# A minibinder on the helical face of GlpE

The binder covered a mostly helical surface of GlpE, a thiosulfate sulfurtransferase from Alphaproteobacteria. A ridge of arginine and lysine side chains ran along this surface, beside a more hydrophobic patch. Nothing here was made or assayed, so every structure and every effect on binding is a computed prediction.

Target sequence: MNLLARIFGGKPADPDDWVEAADLAALLKSKTPPVIVDVRGPGEFSGPVGHIASARNIPLNQFPNHIAKLVAEPRALVLVCHSDRRSAAAAKMLRRAGRTKVAVLRGGMMGWRT

Starting binder, 86 residues: SHADEIERLIDLLERAVDRSPASRKEKRKRKRALRRVRRQLRRARRGEIDIIDVAFALLMAAAMILPEPEVDEIADLIDEIFDASQ

The target's ridge comprised Arg85, Arg86, Lys92 and Arg96, and the patch Leu60, Pro64 and Met93. The binder's helix 3 lay over the patch and Arg96, while helix 4 followed the rest of the ridge. Each trial made a substitution in the best binder so far, called the reference, which at first was the starting design.

## Helix 4 along the basic ridge

Trial 1 made D72A in helix 4, where the aspartate had hydrogen-bonded to the target's Ser83, rested against Arg85 and formed a salt bridge with Arg86. The variant was predicted to bind far more loosely than the reference. It yielded no reliable model of the complex, suggesting that the carboxylate had helped to anchor the helix.

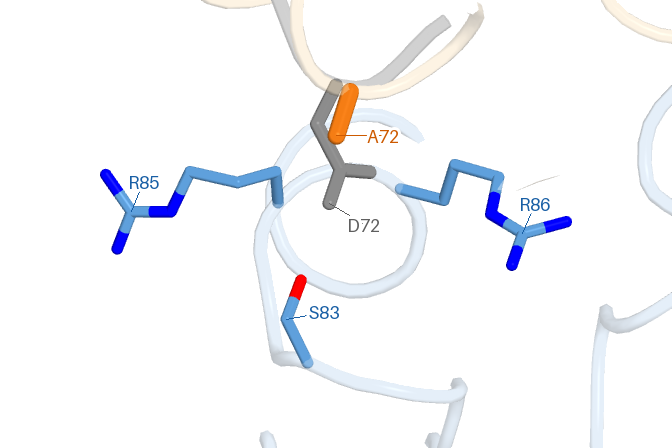
D72A laid onto the earlier pose near the target's Ser83, Arg85 and Arg86, with the old side chain gray, the new one orange and target residues blue. These views use one predicted model apiece and draw its polar contacts as dashes; the text goes by what most predictions agree on, which may be fewer bonds.

Trial 2, F82Q, replaced a ring that had lain against the target's Lys92. With this substitution, modelled binding was weaker. Glutamine still touched Lys92, but probably offered its aliphatic stem a poorer surface than the flat ring had.

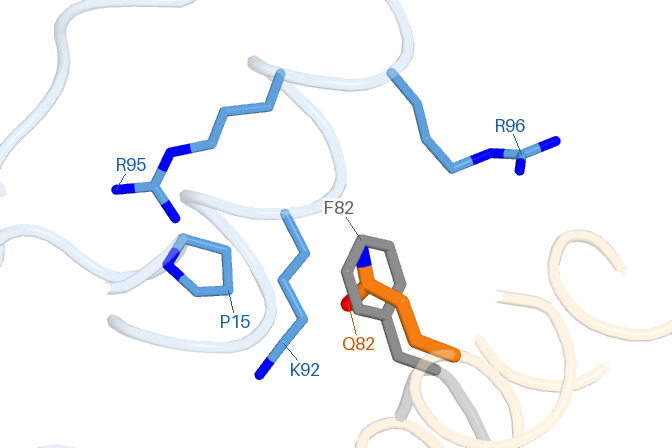
F82Q with the target's Pro15, Lys92, Arg95 and Arg96.

## Helix 3 against Arg96

Trial 3 introduced I52M in helix 3, where isoleucine had packed against the target's Arg96. The result was a large predicted loss in affinity. No dependable pose emerged; perhaps the long, flexible methionine could not reproduce the compact shape of isoleucine.

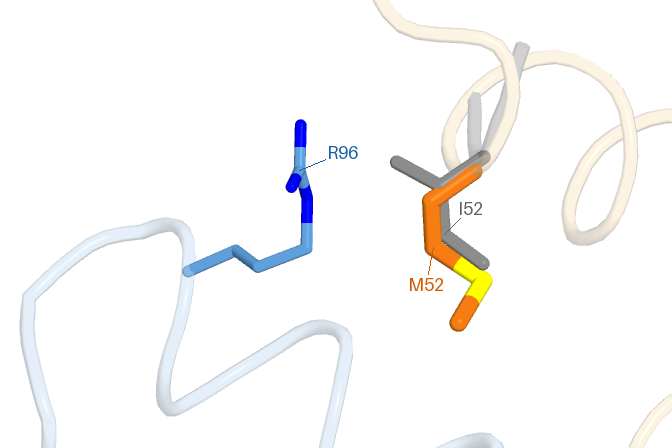
I52M beside the target's Arg96.

Trial 4, I52F, put an aromatic ring at the same contact with Arg96. The variant was expected to fall far short of the reference. Its placement was again uncertain. Rings often stack well on arginine, but this one may have been too bulky for the space.

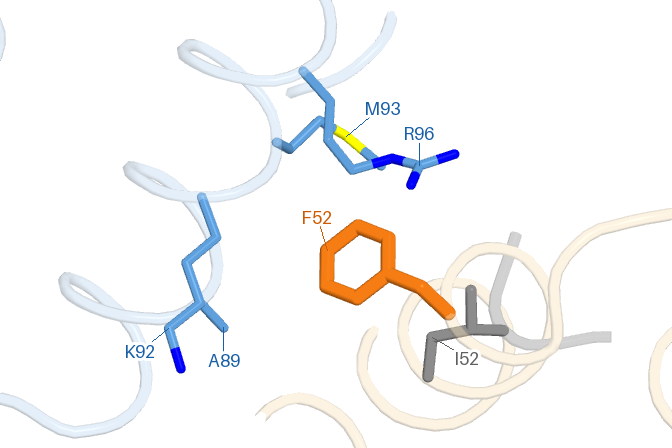
I52F with the target's Ala89, Lys92, Met93 and Arg96.

Trial 5, I52Q, offered Arg96 a polar amide in place of that isoleucine. Binding was predicted to be much looser, and the complex could not be modelled with confidence. Any capacity for hydrogen bonding apparently failed to replace the branched hydrocarbon.

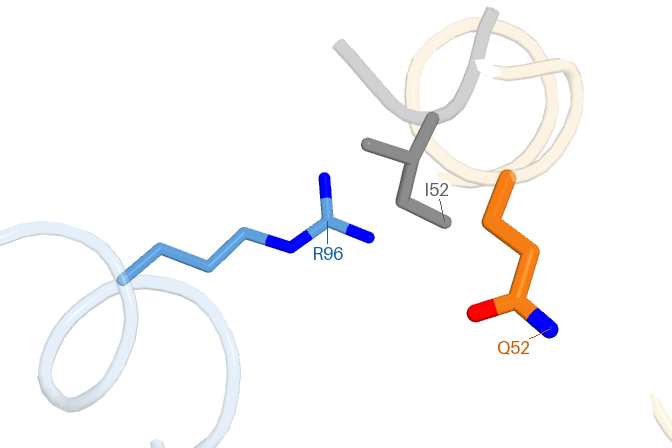
I52Q beside the target's Arg96.

## From Arg86 across the hydrophobic patch

Trial 6, D72E, lengthened the acid that had engaged the target's Ser83, Arg85 and Arg86. In the prediction, the binder then held the target less tightly. Glutamate kept those interactions, but the pose shifted, and the binder's Met60 picked up the target's Met93. The extra methylene probably forced the helix to move to accommodate the same partners.

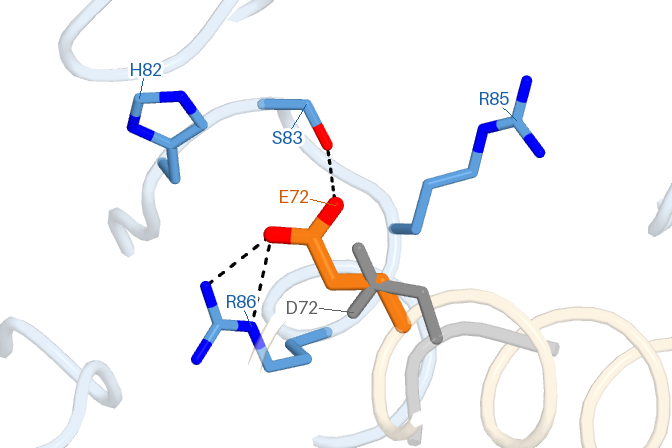
D72E with the target's His82, Ser83, Arg85 and Arg86, the old binder laid onto the new pose.

Trial 7 made M60Y in helix 3, where methionine had touched the target's Asn61 and Pro64. Computed affinity fell relative to the reference. Tyrosine retained Pro64 and reached Met93 but let go of Asn61. A rigid ring with a polar tip may have suited this patch less well than a pliable, nonpolar chain.

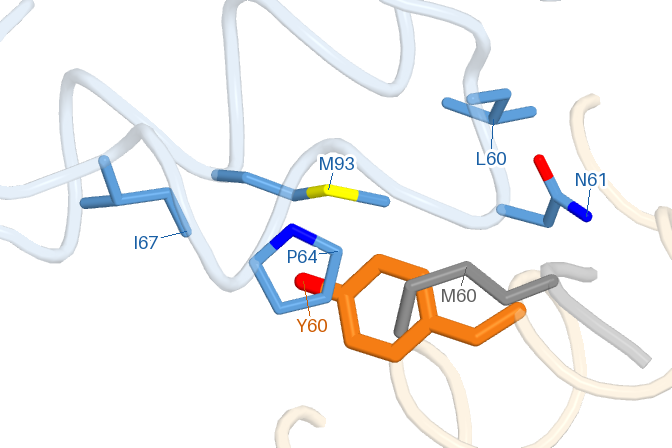
M60Y with the target's Leu60, Asn61, Pro64, Ile67 and Met93.

Trial 8, F82E, exchanged the ring lying on the target's Lys92 for an acid. This variant was expected to fall short of the reference, although glutamate stayed against the lysine and added a salt bridge. An ion pair, which must compete with water, seemed to be worth less here than aromatic packing.

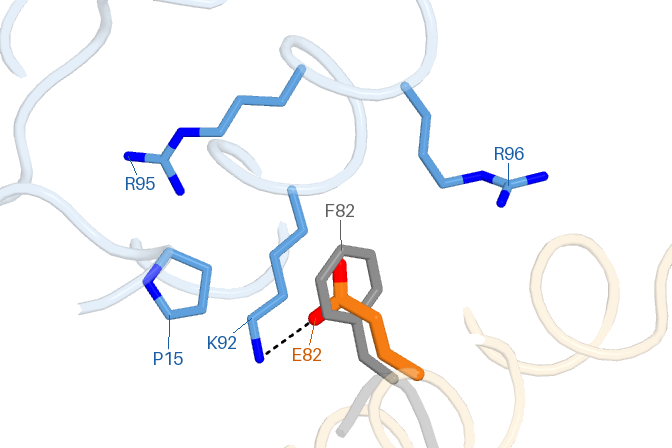
F82E with the target's Pro15, Lys92, Arg95 and Arg96.

Trial 9, F56L, shrank the helix 3 residue that had covered the target's Lys92 and Met93. Predicted binding was far looser, and no convincing pose was found. Leucine is also hydrophobic, so the size and flatness of the ring were probably what mattered.

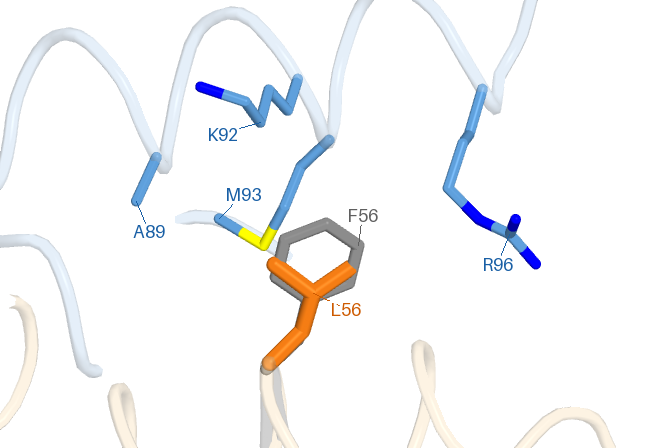
F56L laid onto the earlier pose, with the target's Ala89, Lys92, Met93 and Arg96.

## Around Lys92 and Met93

Trial 10, D79N, neutralized a helix 4 aspartate that had formed salt bridges with the target's Arg85 and Lys92. With asparagine in place, the binder was predicted to bind more tightly, and this variant became the reference. Asn79 hydrogen-bonded to the target backbone at Arg85 and Ala89 and nestled against Ala88, Ala89 and Lys92. Elsewhere, the binder's Asp83 paired with Lys92 and its Met60 reached Met93. An amide can donate hydrogen bonds and is easier to bury than a carboxylate, which probably allowed a closer fit while Asp83 took over the lysine's charge.

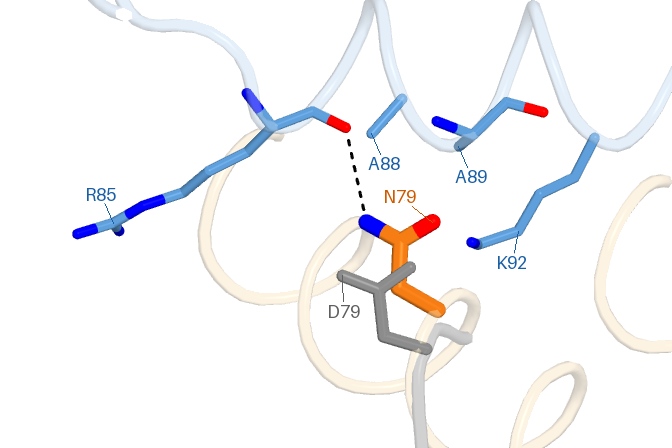
D79N with the target's Arg85, Ala88, Ala89 and Lys92.

Trial 11, I52L, swapped the isoleucine on the target's Arg96 for its isomer. The model indicated a loss in affinity against the new reference. Leucine still packed on Arg96, so the contacts did not explain the loss. Considering all the replacements here, the site seemed to prefer a compact aliphatic chain, ideally branched at the beta carbon.

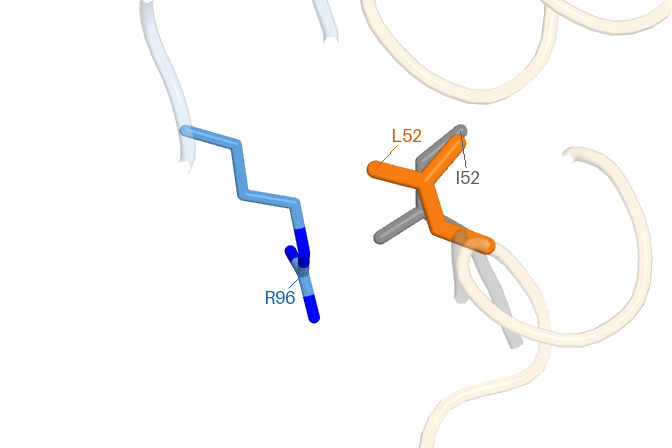
I52L beside the target's Arg96.

Trial 12, F82Y, added a hydroxyl to the ring on the target's Lys92. The variant was expected to bind about as well as the reference, and it was not carried forward. Tyrosine preserved the packing, consistent with the ring being the useful feature that glutamine and glutamate had lacked.

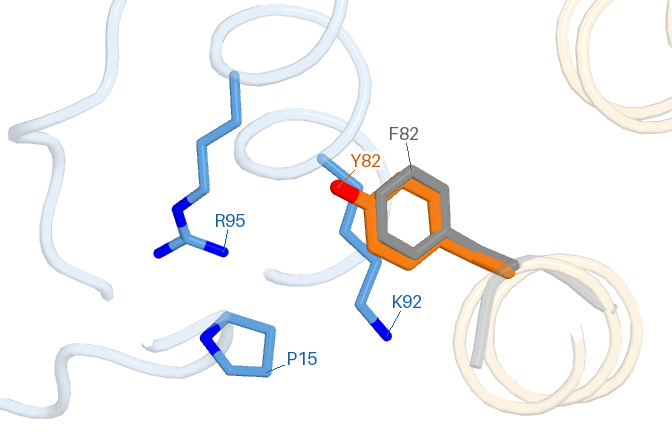
F82Y with the target's Pro15, Lys92 and Arg95.

Trial 13, M60Q, changed a methionine that by then touched the target's Leu60, Pro64 and Met93. Binding was predicted to be looser. Glutamine kept only Pro64, and the binder's Asp50 lost its packing against Arg96. The amide had roughly the right length but was probably too polar for these neighbors.

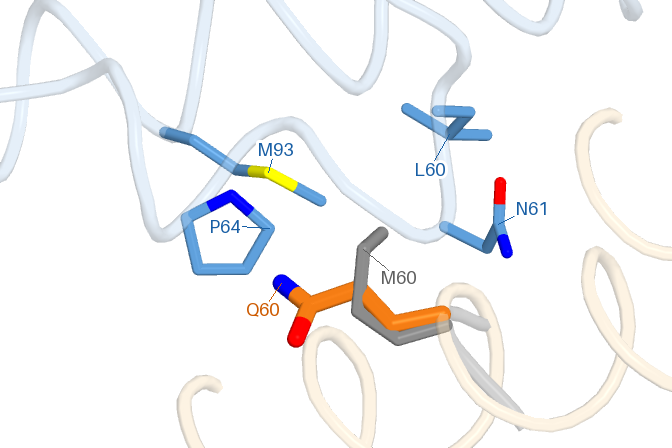
M60Q with the target's Leu60, Asn61, Pro64 and Met93.

## Polar positions facing the ridge

Trial 14, D72N, removed the charge from the aspartate that had engaged the target's Ser83, Arg85 and Arg86. Modelled binding became much weaker. Asparagine merely rested on Arg85, without the hydrogen bond or salt bridge. The binder's Ile78 gained a contact with Ala89, but Asn79 lost its backbone hydrogen bonds and its packing on Ala88. Together with alanine and glutamate, this suggested that position 72 needed both a negative charge and a short reach to seat helix 4.

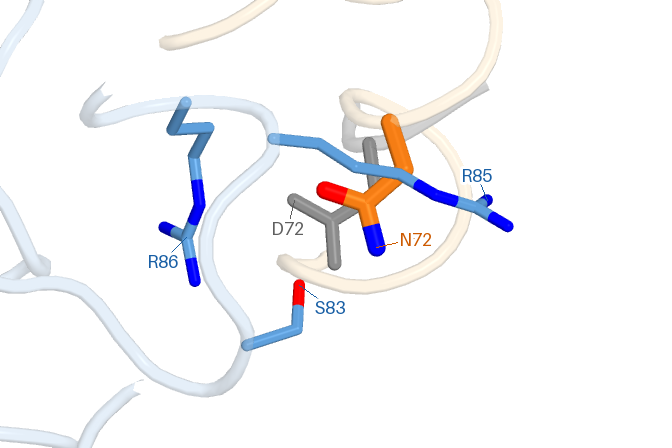
D72N with the target's Ser83, Arg85 and Arg86.

Trial 15 made D53F in helix 3, where aspartate had formed a salt bridge with the target's Arg96. Predicted affinity dropped sharply. The new ring settled on Met93, and the binder's Phe56 left Lys92 for the target's Leu60, Pro64 and Ala89. The binder also lost the packing of Asp50 on Arg96 and of Met60 on Met93. The new hydrophobic contacts apparently could not make up for releasing the arginine.

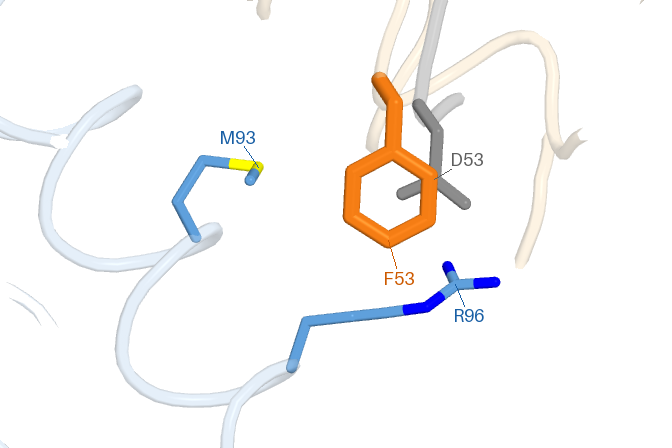
D53F with the target's Met93 and Arg96.

Trial 16, E68A, truncated a helix 4 glutamate that had touched the target's Glu44 and Arg86, forming a salt bridge with the arginine while lying close to the like charge of Glu44. The variant was expected to surpass the reference in binding, and it took over that role. Alanine only grazed either residue. Relief of the repulsion probably outweighed the lost salt bridge, particularly since the binder's Asp72 still paired with Arg86.

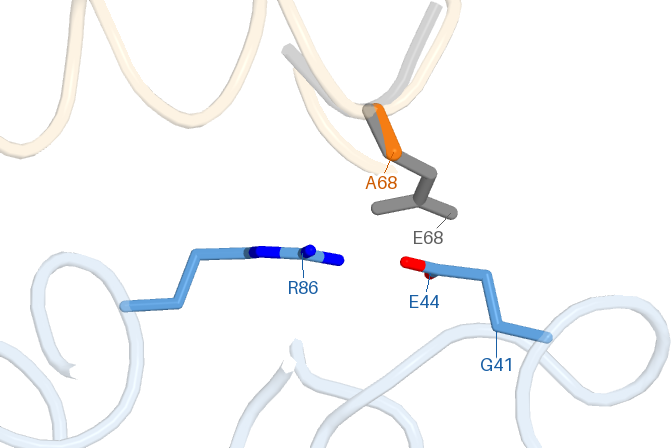
E68A with the target's Gly41, Glu44 and Arg86.

Trial 17, D53R, reversed the charge of the aspartate paired with the target's Arg96. The variant was predicted to bind far more loosely than the reference. The new arginine found no lasting contact with the target. Like phenylalanine, it gave up the salt bridge, and it may also have been repelled by Arg96.

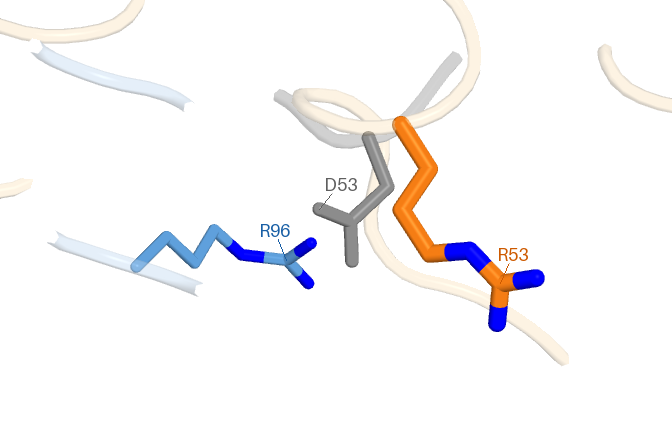
D53R beside the target's Arg96.

Trial 18, N79D, restored the original aspartate while keeping Ala68. Asn79 had been hydrogen-bonding to the target's Lys92 and to the backbone of Arg85 and Ala89, and packing on Ala88 and Ala89. With the reversion, computed binding was much weaker. Aspartate made only a salt bridge with Lys92. The binder's Ala75 lost contact with Arg86, and its Asp83 parted from both Lys92 and the like-charged Asp16 of the target. This supported the idea that the amide's fit against the backbone mattered more than charge here.

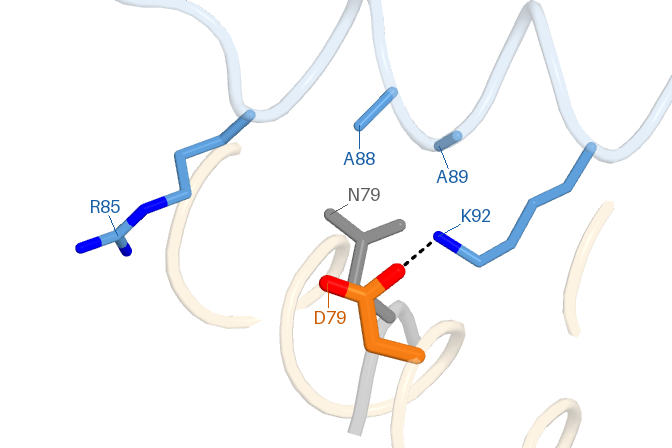
N79D with the target's Arg85, Ala88, Ala89 and Lys92.

## What the GlpE surface favors

The best design overall was that of trial 16, carrying D79N and E68A. It was predicted to bind far better than the starting design, with a confidently modelled interface.

Final binder: SHADEIERLIDLLERAVDRSPASRKEKRKRKRALRRVRRQLRRARRGEIDIIDVAFALLMAAAMILPAPEVDEIADLINEIFDASQ

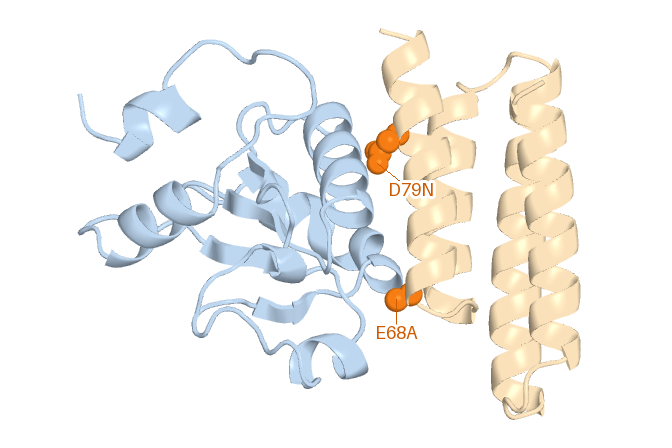
The final complex, with the target pale blue, the binder pale orange and side chains that differ from the start as orange spheres.

On helix 3, the predictions favor isoleucine at position 52 and aspartate at 53 to hold the target's Arg96, phenylalanine at 56 over Lys92 and Met93, and a flexible, nonpolar methionine at 60 on Pro64 and Met93. Even leucine was a poorer substitute at 52 and 56.

On helix 4, they favor aspartate at 72 against Arg85 and Arg86, asparagine at 79 to hydrogen-bond with the target's backbone, and phenylalanine or tyrosine at 82 on Lys92. Alanine was preferred to glutamate at 68, beside the target's Glu44. The binder's Asp50, Asp76 and Asp83 formed salt bridges with Arg96, Arg85 and Lys92 respectively, but were never varied.

Above all, the predictions argue against placing acids wherever this surface looks basic. They favor keeping the aspartates at 53 and 72, while avoiding negative charge at 68, 79 and 82, where it faced another acid, displaced a better-fitting amide or replaced a ring.